# Side-chain swaps in a minibinder against a bacterial PhoU domain protein

The binder covers a mostly helical face of its target, a bacterial PhoU domain-containing protein. Nonpolar side chains run along this face, with polar and charged groups among them and a phenylalanine-bearing loop at one end. The 83-residue minibinder lies across it using helices 1 and 3.

Target sequence: MDPFPFPPDFDELVKTVHAMVDDSLNALVKQDAVLARSVCKADDRVDEINAATYERMQHVIREDPTTVDRAICMISVSRHLERIADQATNIAEDVVFMVEGEIIRHNP

Starting binder: SIIKKIIKFLKDIHDALSTLEGLLGGGDVDFDDIEDFDDILDELEGSEDLDDIVKFAKKQNKRNYKIAKKIIKKFKKEDDDDD

This is the structural model for those sequences.
Amino acid sequence: MDPFPFPPDFDELVKTVHAMVDDSLNALVKQDAVLARSVCKADDRVDEINAATYERMQHVIREDPTTVDRAICMISVSRHLERIADQATNIAEDVVFMVEGEIIRHNP
Amino acid sequence: SIIKKIIKFLKDIHDALSTLEGLLGGGDVDFDDIEDFDDILDELEGSEDLDDIVKFAKKQNKRNYKIAKKIIKKFKKEDDDDD
């Protein structure tokens, strides 16, 4: 039995990206480097799911070419979510830099 | 500046929303905020009020999440039931 045209961990992708954005913004407001580092770590899973999505959608198209429009849609959703996660990571990296740079200046 | 990075982030979220809404075919989402988005961003950036900018970013993140979930649900339903 073939799965539907998107992987079962696609719900995880959407949820993880949503949490990463929310956490990066919270980390910025609270100056919370620990929370910011967790955002950077979560990006590894987003990248993994995005890569798996490309491979799974290629497989889906090869088995049933009439799925091509839906498969391209899912790839497009995955790519957009990955780009958003990258921006959340960029914000989180700045938070870590600002917090840890401030600690170094305070404790020369 | 961090404000400029958040403004760029909001532009990226907006581009994603526009693409995802096109994939839905104009479903249940109200698009009024999207049409005025550049004006809203200019005002937020000019204010330099981080709390307001963060609140707006969280709102756009929630909209993006809802649209992405609707797309997943739509494609799962079309494959599962054929109803």

All structures and effects here are computed from a model of the interface, and none is measured. Each step changes binder residues in the working design, the best version so far, and is compared with it.

## Step 1: A16E and K62R

A16E in helix 1 and K62R in helix 3 leave predicted affinity about the same. The glutamate keeps alanine's contacts with target H80 and I84 and adds a hydrogen bond to H80, while arginine, like lysine, only grazes target H18. The new bond may simply offset the cost of drawing a carboxylate out of water. Neither swap is kept.

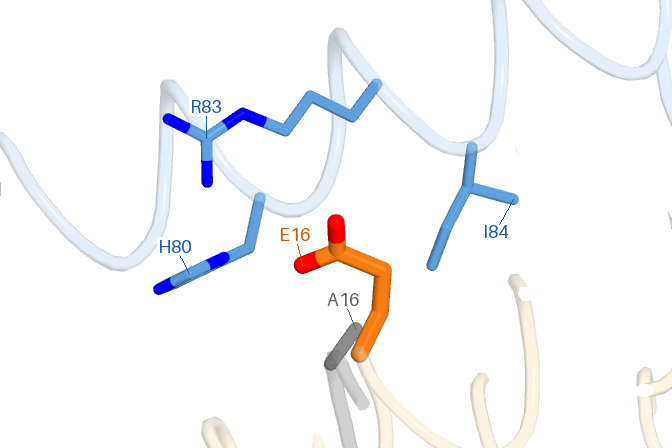
A16E beside target H80, R83 and I84, with the old side chain gray, the new one orange and target residues blue. Throughout, dashed lines are the polar contacts of just the one model drawn; a bond that most other predictions lack is treated as absent in the text.

## Step 2: L20R and Y65K

With L20R in helix 1 and Y65K in helix 3, predicted affinity falls sharply. Binder L20 rests against target V77, whereas arginine reaches target L81, bringing a charge to nonpolar surroundings. The Y65 ring spans target V14, K15 and H18, but lysine retains only H18. Binder I72 also loses target V14, and binder K76 its salt bridge to target D11. Either swap could be responsible, and both are dropped.

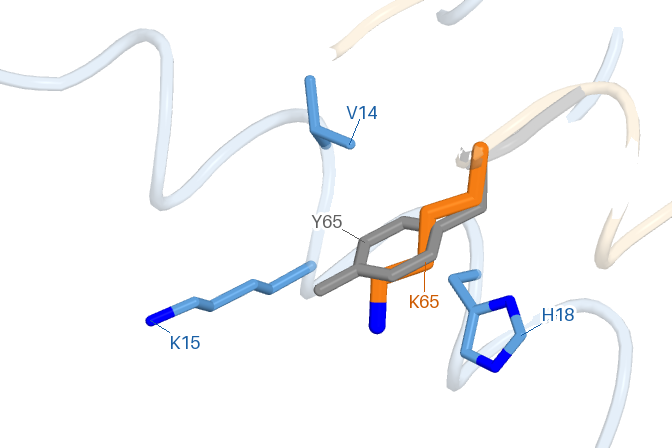
Y65K with target V14, K15 and H18.

## Step 3: Y65W and F75V

Y65W and F75V, both in helix 3, bring a large fall in predicted affinity. Tryptophan covers the same target residues as tyrosine, though nearby binder A68 loses target V14. F75 lies among target F6, R70, C73 and M74, and the shorter valine reaches only F6. That lost coverage is a plausible cause, but the bulkier ring at 65 may contribute. The starting sequence remains the working design.

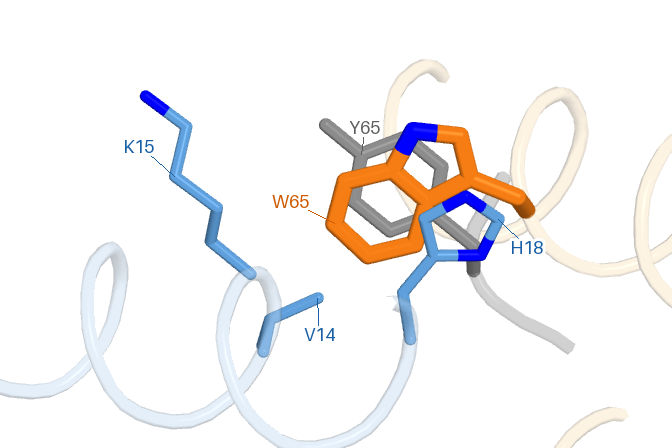
Y65W with target V14, K15 and H18.

## Step 4: D12E

Predicted affinity holds steady with D12E in helix 1. The aspartate touches target Q87 and hydrogen-bonds to it. Glutamate, one carbon longer, only brushes target R83, I84 and Q87, while binder K8 gains contact with Q87. That hydrogen bond therefore seems dispensable. The swap is not adopted.

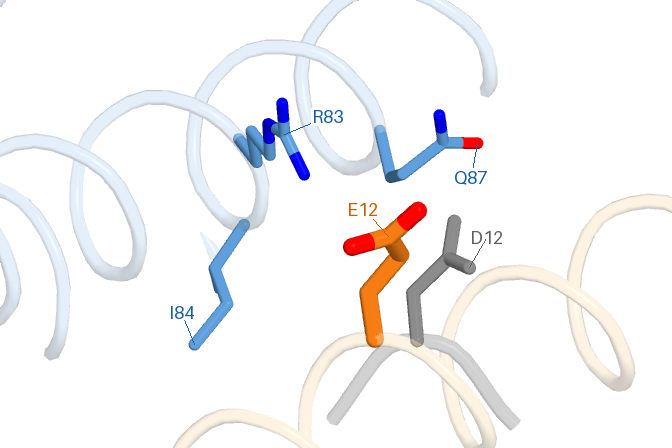
D12E near target R83, I84 and Q87.

## Step 5: A57Y

A57Y in helix 3 makes predicted affinity fall steeply. The alanine's methyl group sits against target L25. With tyrosine, the model cannot place the binder reliably, so there are no new contacts to interpret. The likely explanation is that the helix runs too close to the target here to admit a ring. Alanine stays.

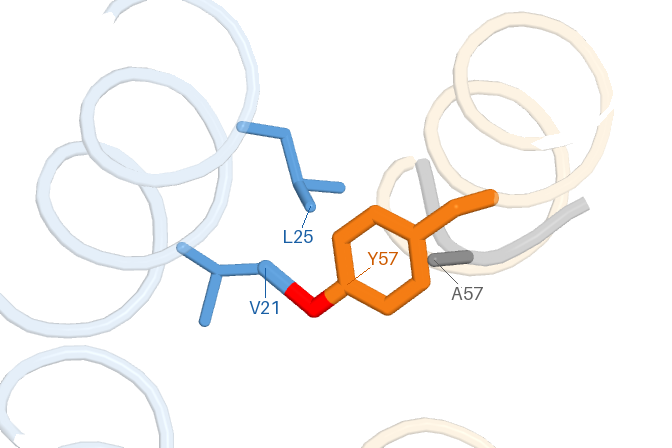
A57Y with target V21 and L25.

## Step 6: I72H and D79Q

I72H and D79Q, late in helix 3, have no clear effect on predicted affinity. Histidine keeps isoleucine's contacts with target F6, F10 and D11 but loses V14. Glutamine gives up aspartate's salt bridge to target R70 and moves from target F4 to P3. Meanwhile, binder K69 meets V14 and replaces binder K76 as the partner of target D11, which may compensate. The pair is set aside.

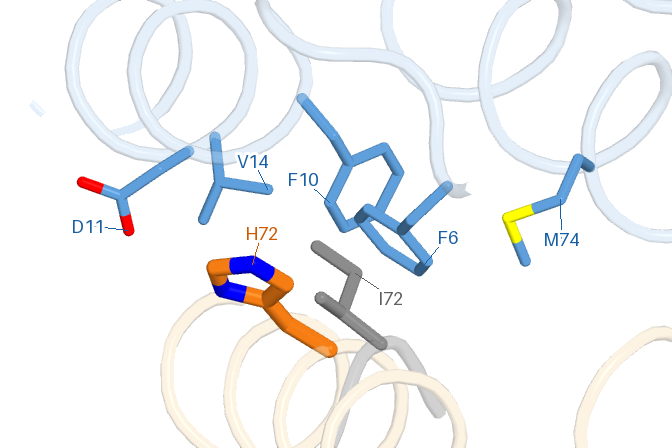
I72H among target F6, F10, D11, V14 and M74.

## Step 7: K76R

K76R in helix 3 leaves predicted affinity level. Both side chains lie against target F6 and form a salt bridge with target D11. A long, positively charged residue of either kind appears to serve equally well, and the working design keeps lysine.

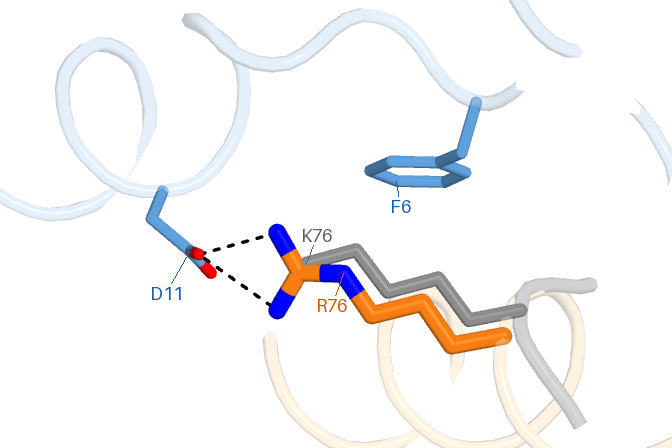
K76R with target F6 and D11.

## Step 8: D79V

Predicted affinity is essentially unchanged by D79V, at the end of helix 3. Valine cannot form the salt bridge to target R70, but it keeps target F4 and adds P3. As glutamine also suggested, this ion pair seems to contribute little, perhaps because water competes for it at the edge of the interface. The swap is not carried forward.

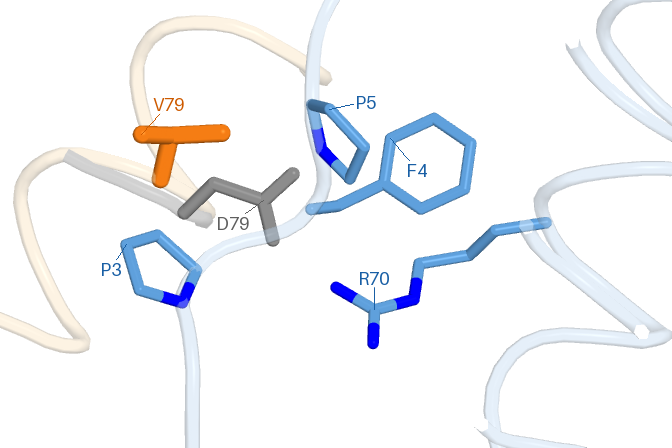
D79V near target P3, F4, P5 and R70.

## Step 9: L20Y

With L20Y in helix 1, predicted affinity rises. Leucine and tyrosine both touch target V77, and elsewhere binder V54 loses target L25 and binder F75 loses target F6, so the contacts do not explain the gain. A broad, uncharged ring may fill this space better than leucine or the arginine of step 2. Y20 enters the working design.

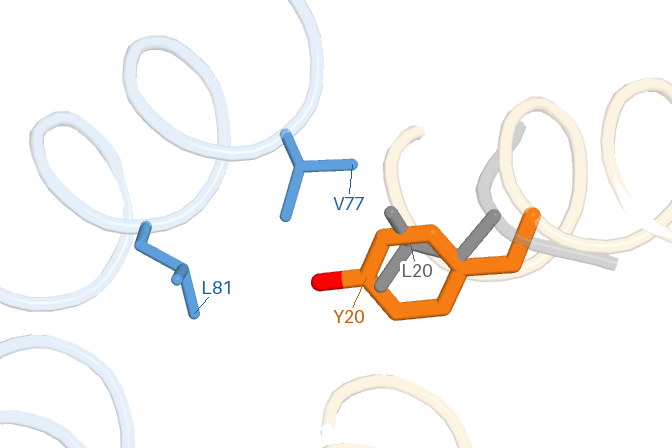
L20Y with target V77 and L81.

## Step 10: D12E and T19L

Predicted affinity rises with D12E and T19L, both in helix 1. In the working design, D12 now has a salt bridge to target R83. Glutamate preserves it and lies along R83 and Q87, but loses the hydrogen bond to Q87. At 19, threonine touches and hydrogen-bonds to target H80, while leucine trades that bond for wider contact across target S76, V77 and H80.

D12E alone was neutral in step 4, which points toward leucine's added nonpolar surface. However, that was before Y20, and T19L is not tested alone. Both swaps are kept.

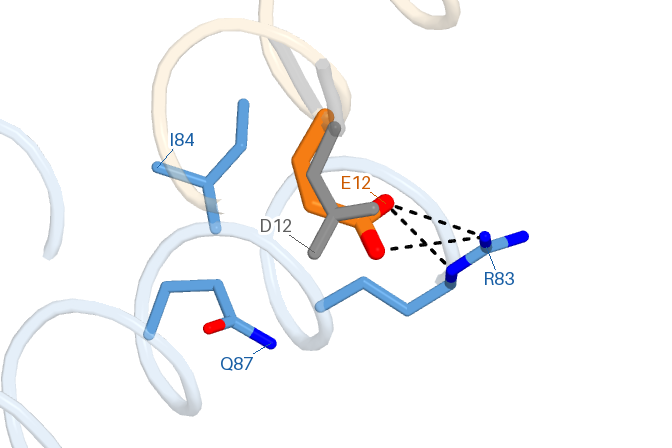
D12E with target R83, I84 and Q87.

## Step 11: A57V and E78P

A57V and E78P in helix 3 make predicted affinity fall. Valine still meets target L25, and proline sits against target R70, which glutamate only skimmed. Binder F9 gains target L25, A88 and I91, while binder I2 loses I91. Crowding at 57 would fit the tyrosine result, but proline lacks the backbone NH that helices use for hydrogen bonding and could also be the cause. Both are discarded.

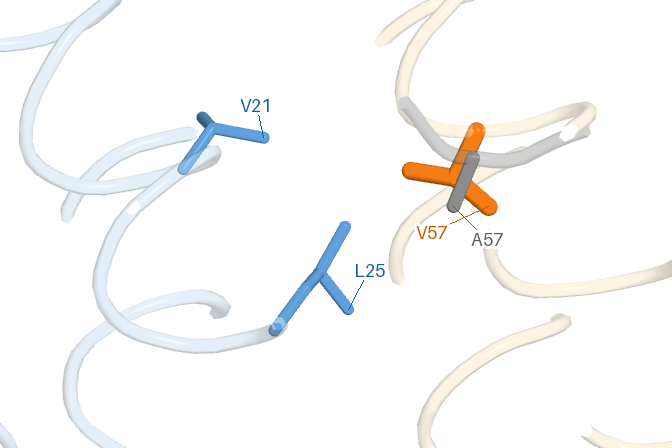
A57V with target V21 and L25.

## Step 12: I2Y and K5R

I2Y and K5R, at the start of helix 1, barely move predicted affinity. Tyrosine keeps isoleucine's contact with target L28 and exchanges target I91 for D94, V95 and M98. Arginine preserves lysine's salt bridge to target D94 and also reaches N90. Covering more of this rim brings no evident benefit, so the working design stands.

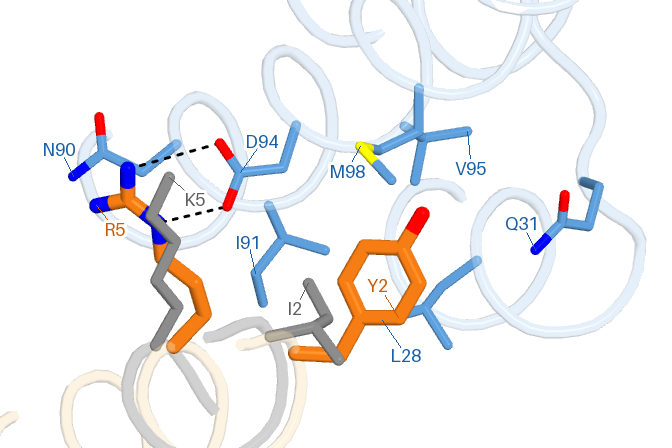
I2Y and K5R with target L28, N90, I91, D94, V95 and M98.

## Step 13: I13L and F75V

Predicted affinity falls when I13L in helix 1 is combined with F75V in helix 3. Leucine meets target I84 just as isoleucine does. Valine touches target F4, F6 and M74 but loses the ring's contacts with R70 and C73. Both designs containing F75V fare worse, which suggests valine is too short here, although each carries a second swap. Neither change is retained.

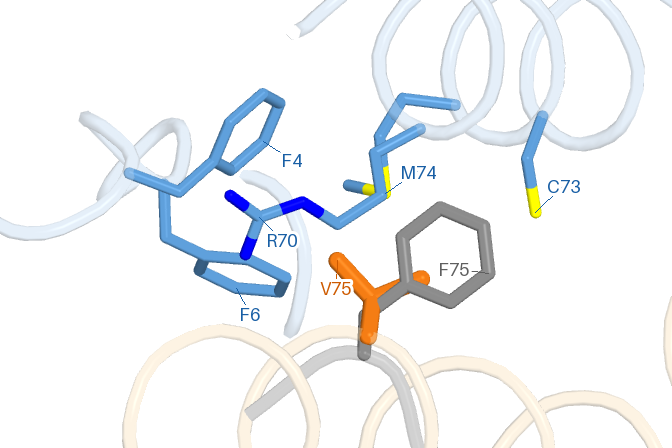
F75V among target F4, F6, R70, C73 and M74.

## Step 14: F9I and D79A

F9I in helix 1 and D79A in helix 3 produce no appreciable change in predicted affinity. Phenylalanine touches target V21, I84 and Q87, while isoleucine keeps Q87 and shifts to A88 and I91, apparently exchanging one nonpolar patch for another. Alanine keeps target F4 without the R70 salt bridge, matching the tolerance already seen at 79. The pair is left out.

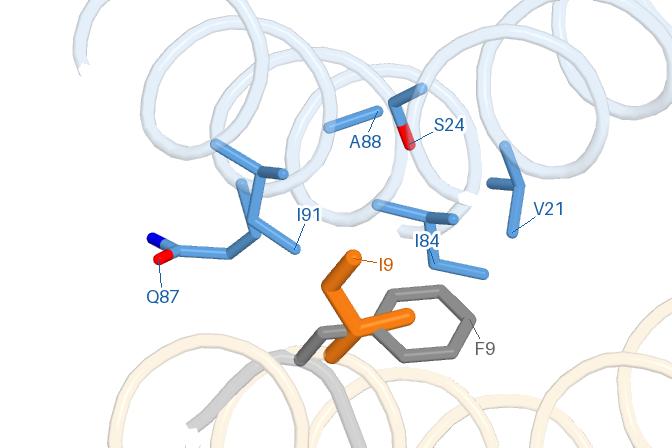
F9I with target V21, I84, Q87, A88 and I91.

## Step 15: K5L and F75E

With K5L in helix 1 and F75E in helix 3, predicted affinity stays about where it was. Leucine loses the salt bridge to target D94 but lies against N90, I91 and D94. Glutamate keeps phenylalanine's contacts with target F6 and M74, loses C73, and engages R70 through a salt bridge and a backbone hydrogen bond.

Position 75 may therefore manage without a ring if it still reaches R70, which valine does not. The two swaps could also be offsetting each other. Neither is adopted.

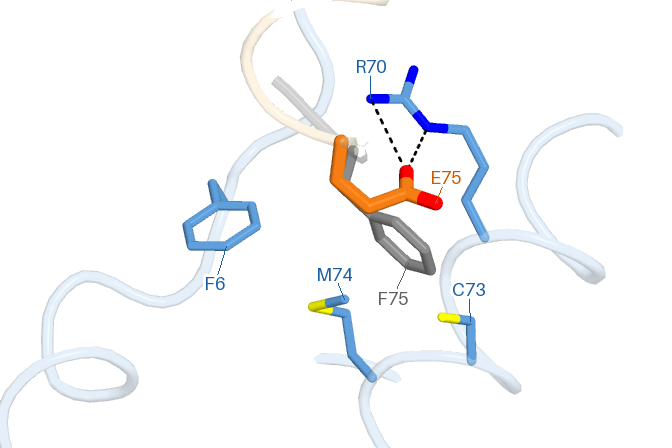
F75E with target F6, R70, C73 and M74.

## Step 16: I71V

I71V in helix 3 makes no real difference to predicted affinity. Isoleucine hardly reaches target V77 in the working design, and the same is true of valine, so the missing carbon probably buried little target surface. Binder K69 gains a salt bridge to target D11 as binder I72 loses contact with it. Isoleucine remains.

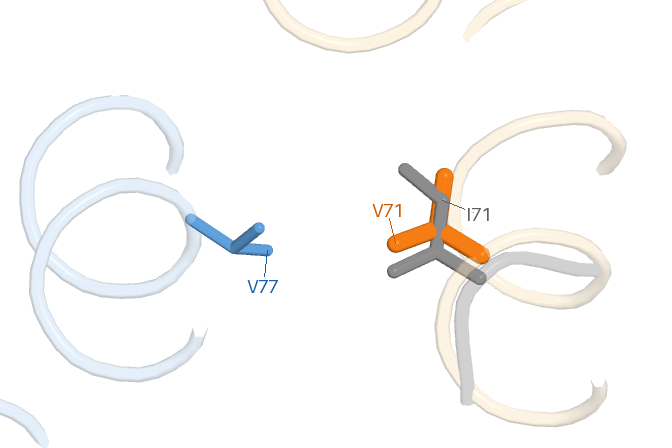
I71V near target V77.

## Step 17: F9I

On its own, F9I in helix 1 leaves predicted affinity flat. The side chain again trades target V21 and I84 for A88 and I91 while keeping Q87. Binder E12 picks up target I84 and binder I6 picks up target L25, perhaps making up for the missing ring. Read alongside step 14, this suggests D79A is also roughly neutral. The working design keeps F9.

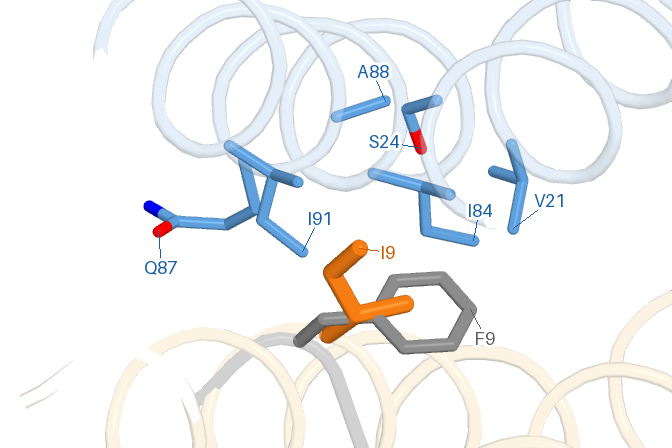
F9I with target V21, I84, Q87, A88 and I91.

## The resulting design

The best design is the one from step 10, carrying D12E, T19L and L20Y. Its predicted affinity is above that of the start, and its interface is modelled with confidence.

Final binder: SIIKKIIKFLKEIHDALSLYEGLLGGGDVDFDDIEDFDDILDELEGSEDLDDIVKFAKKQNKRNYKIAKKIIKKFKKEDDDDD

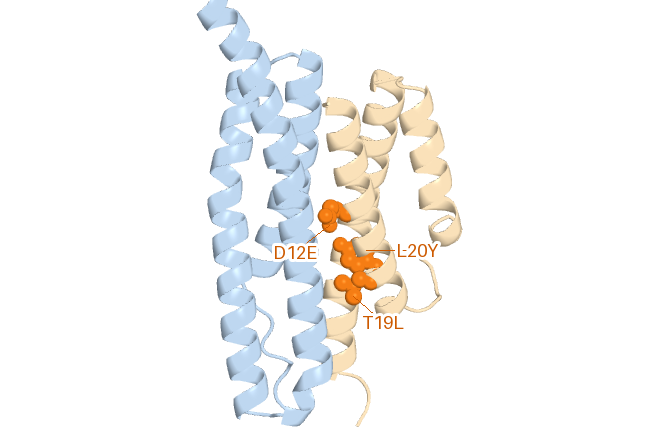
The final complex, with the target pale blue, the binder pale orange and the side chains that differ from the start as orange spheres.

## What this target wants from a binder

The predictions favor substantial uncharged side chains on helix 1 near target V77 and H80. Tyrosine at binder position 20 has the most direct support, and leucine at 19 has support in combination with E12, which pairs with target R83. Binder F9 and I13 cover target I84, though isoleucine serves about as well at 9.

On helix 3, the predictions favor a small residue at 57 against target L25, the original tyrosine at 65 across target V14, K15 and H18, and a side chain at 75 that reaches target F6, R70 and M74. The evidence at 65 and 75 comes only from paired swaps. Binder K58 and N61 supply polar contacts that remain untested, while positions 2, 5, 71, 72, 76 and 79 tolerate the alternatives tried without a predicted gain.

The clearest thing to avoid is a bulky ring at 57. Arginine at 20, valine at 57 or 75, lysine or tryptophan at 65, and proline at 78 also merit caution, since each appears only in paired swaps that lower predicted affinity.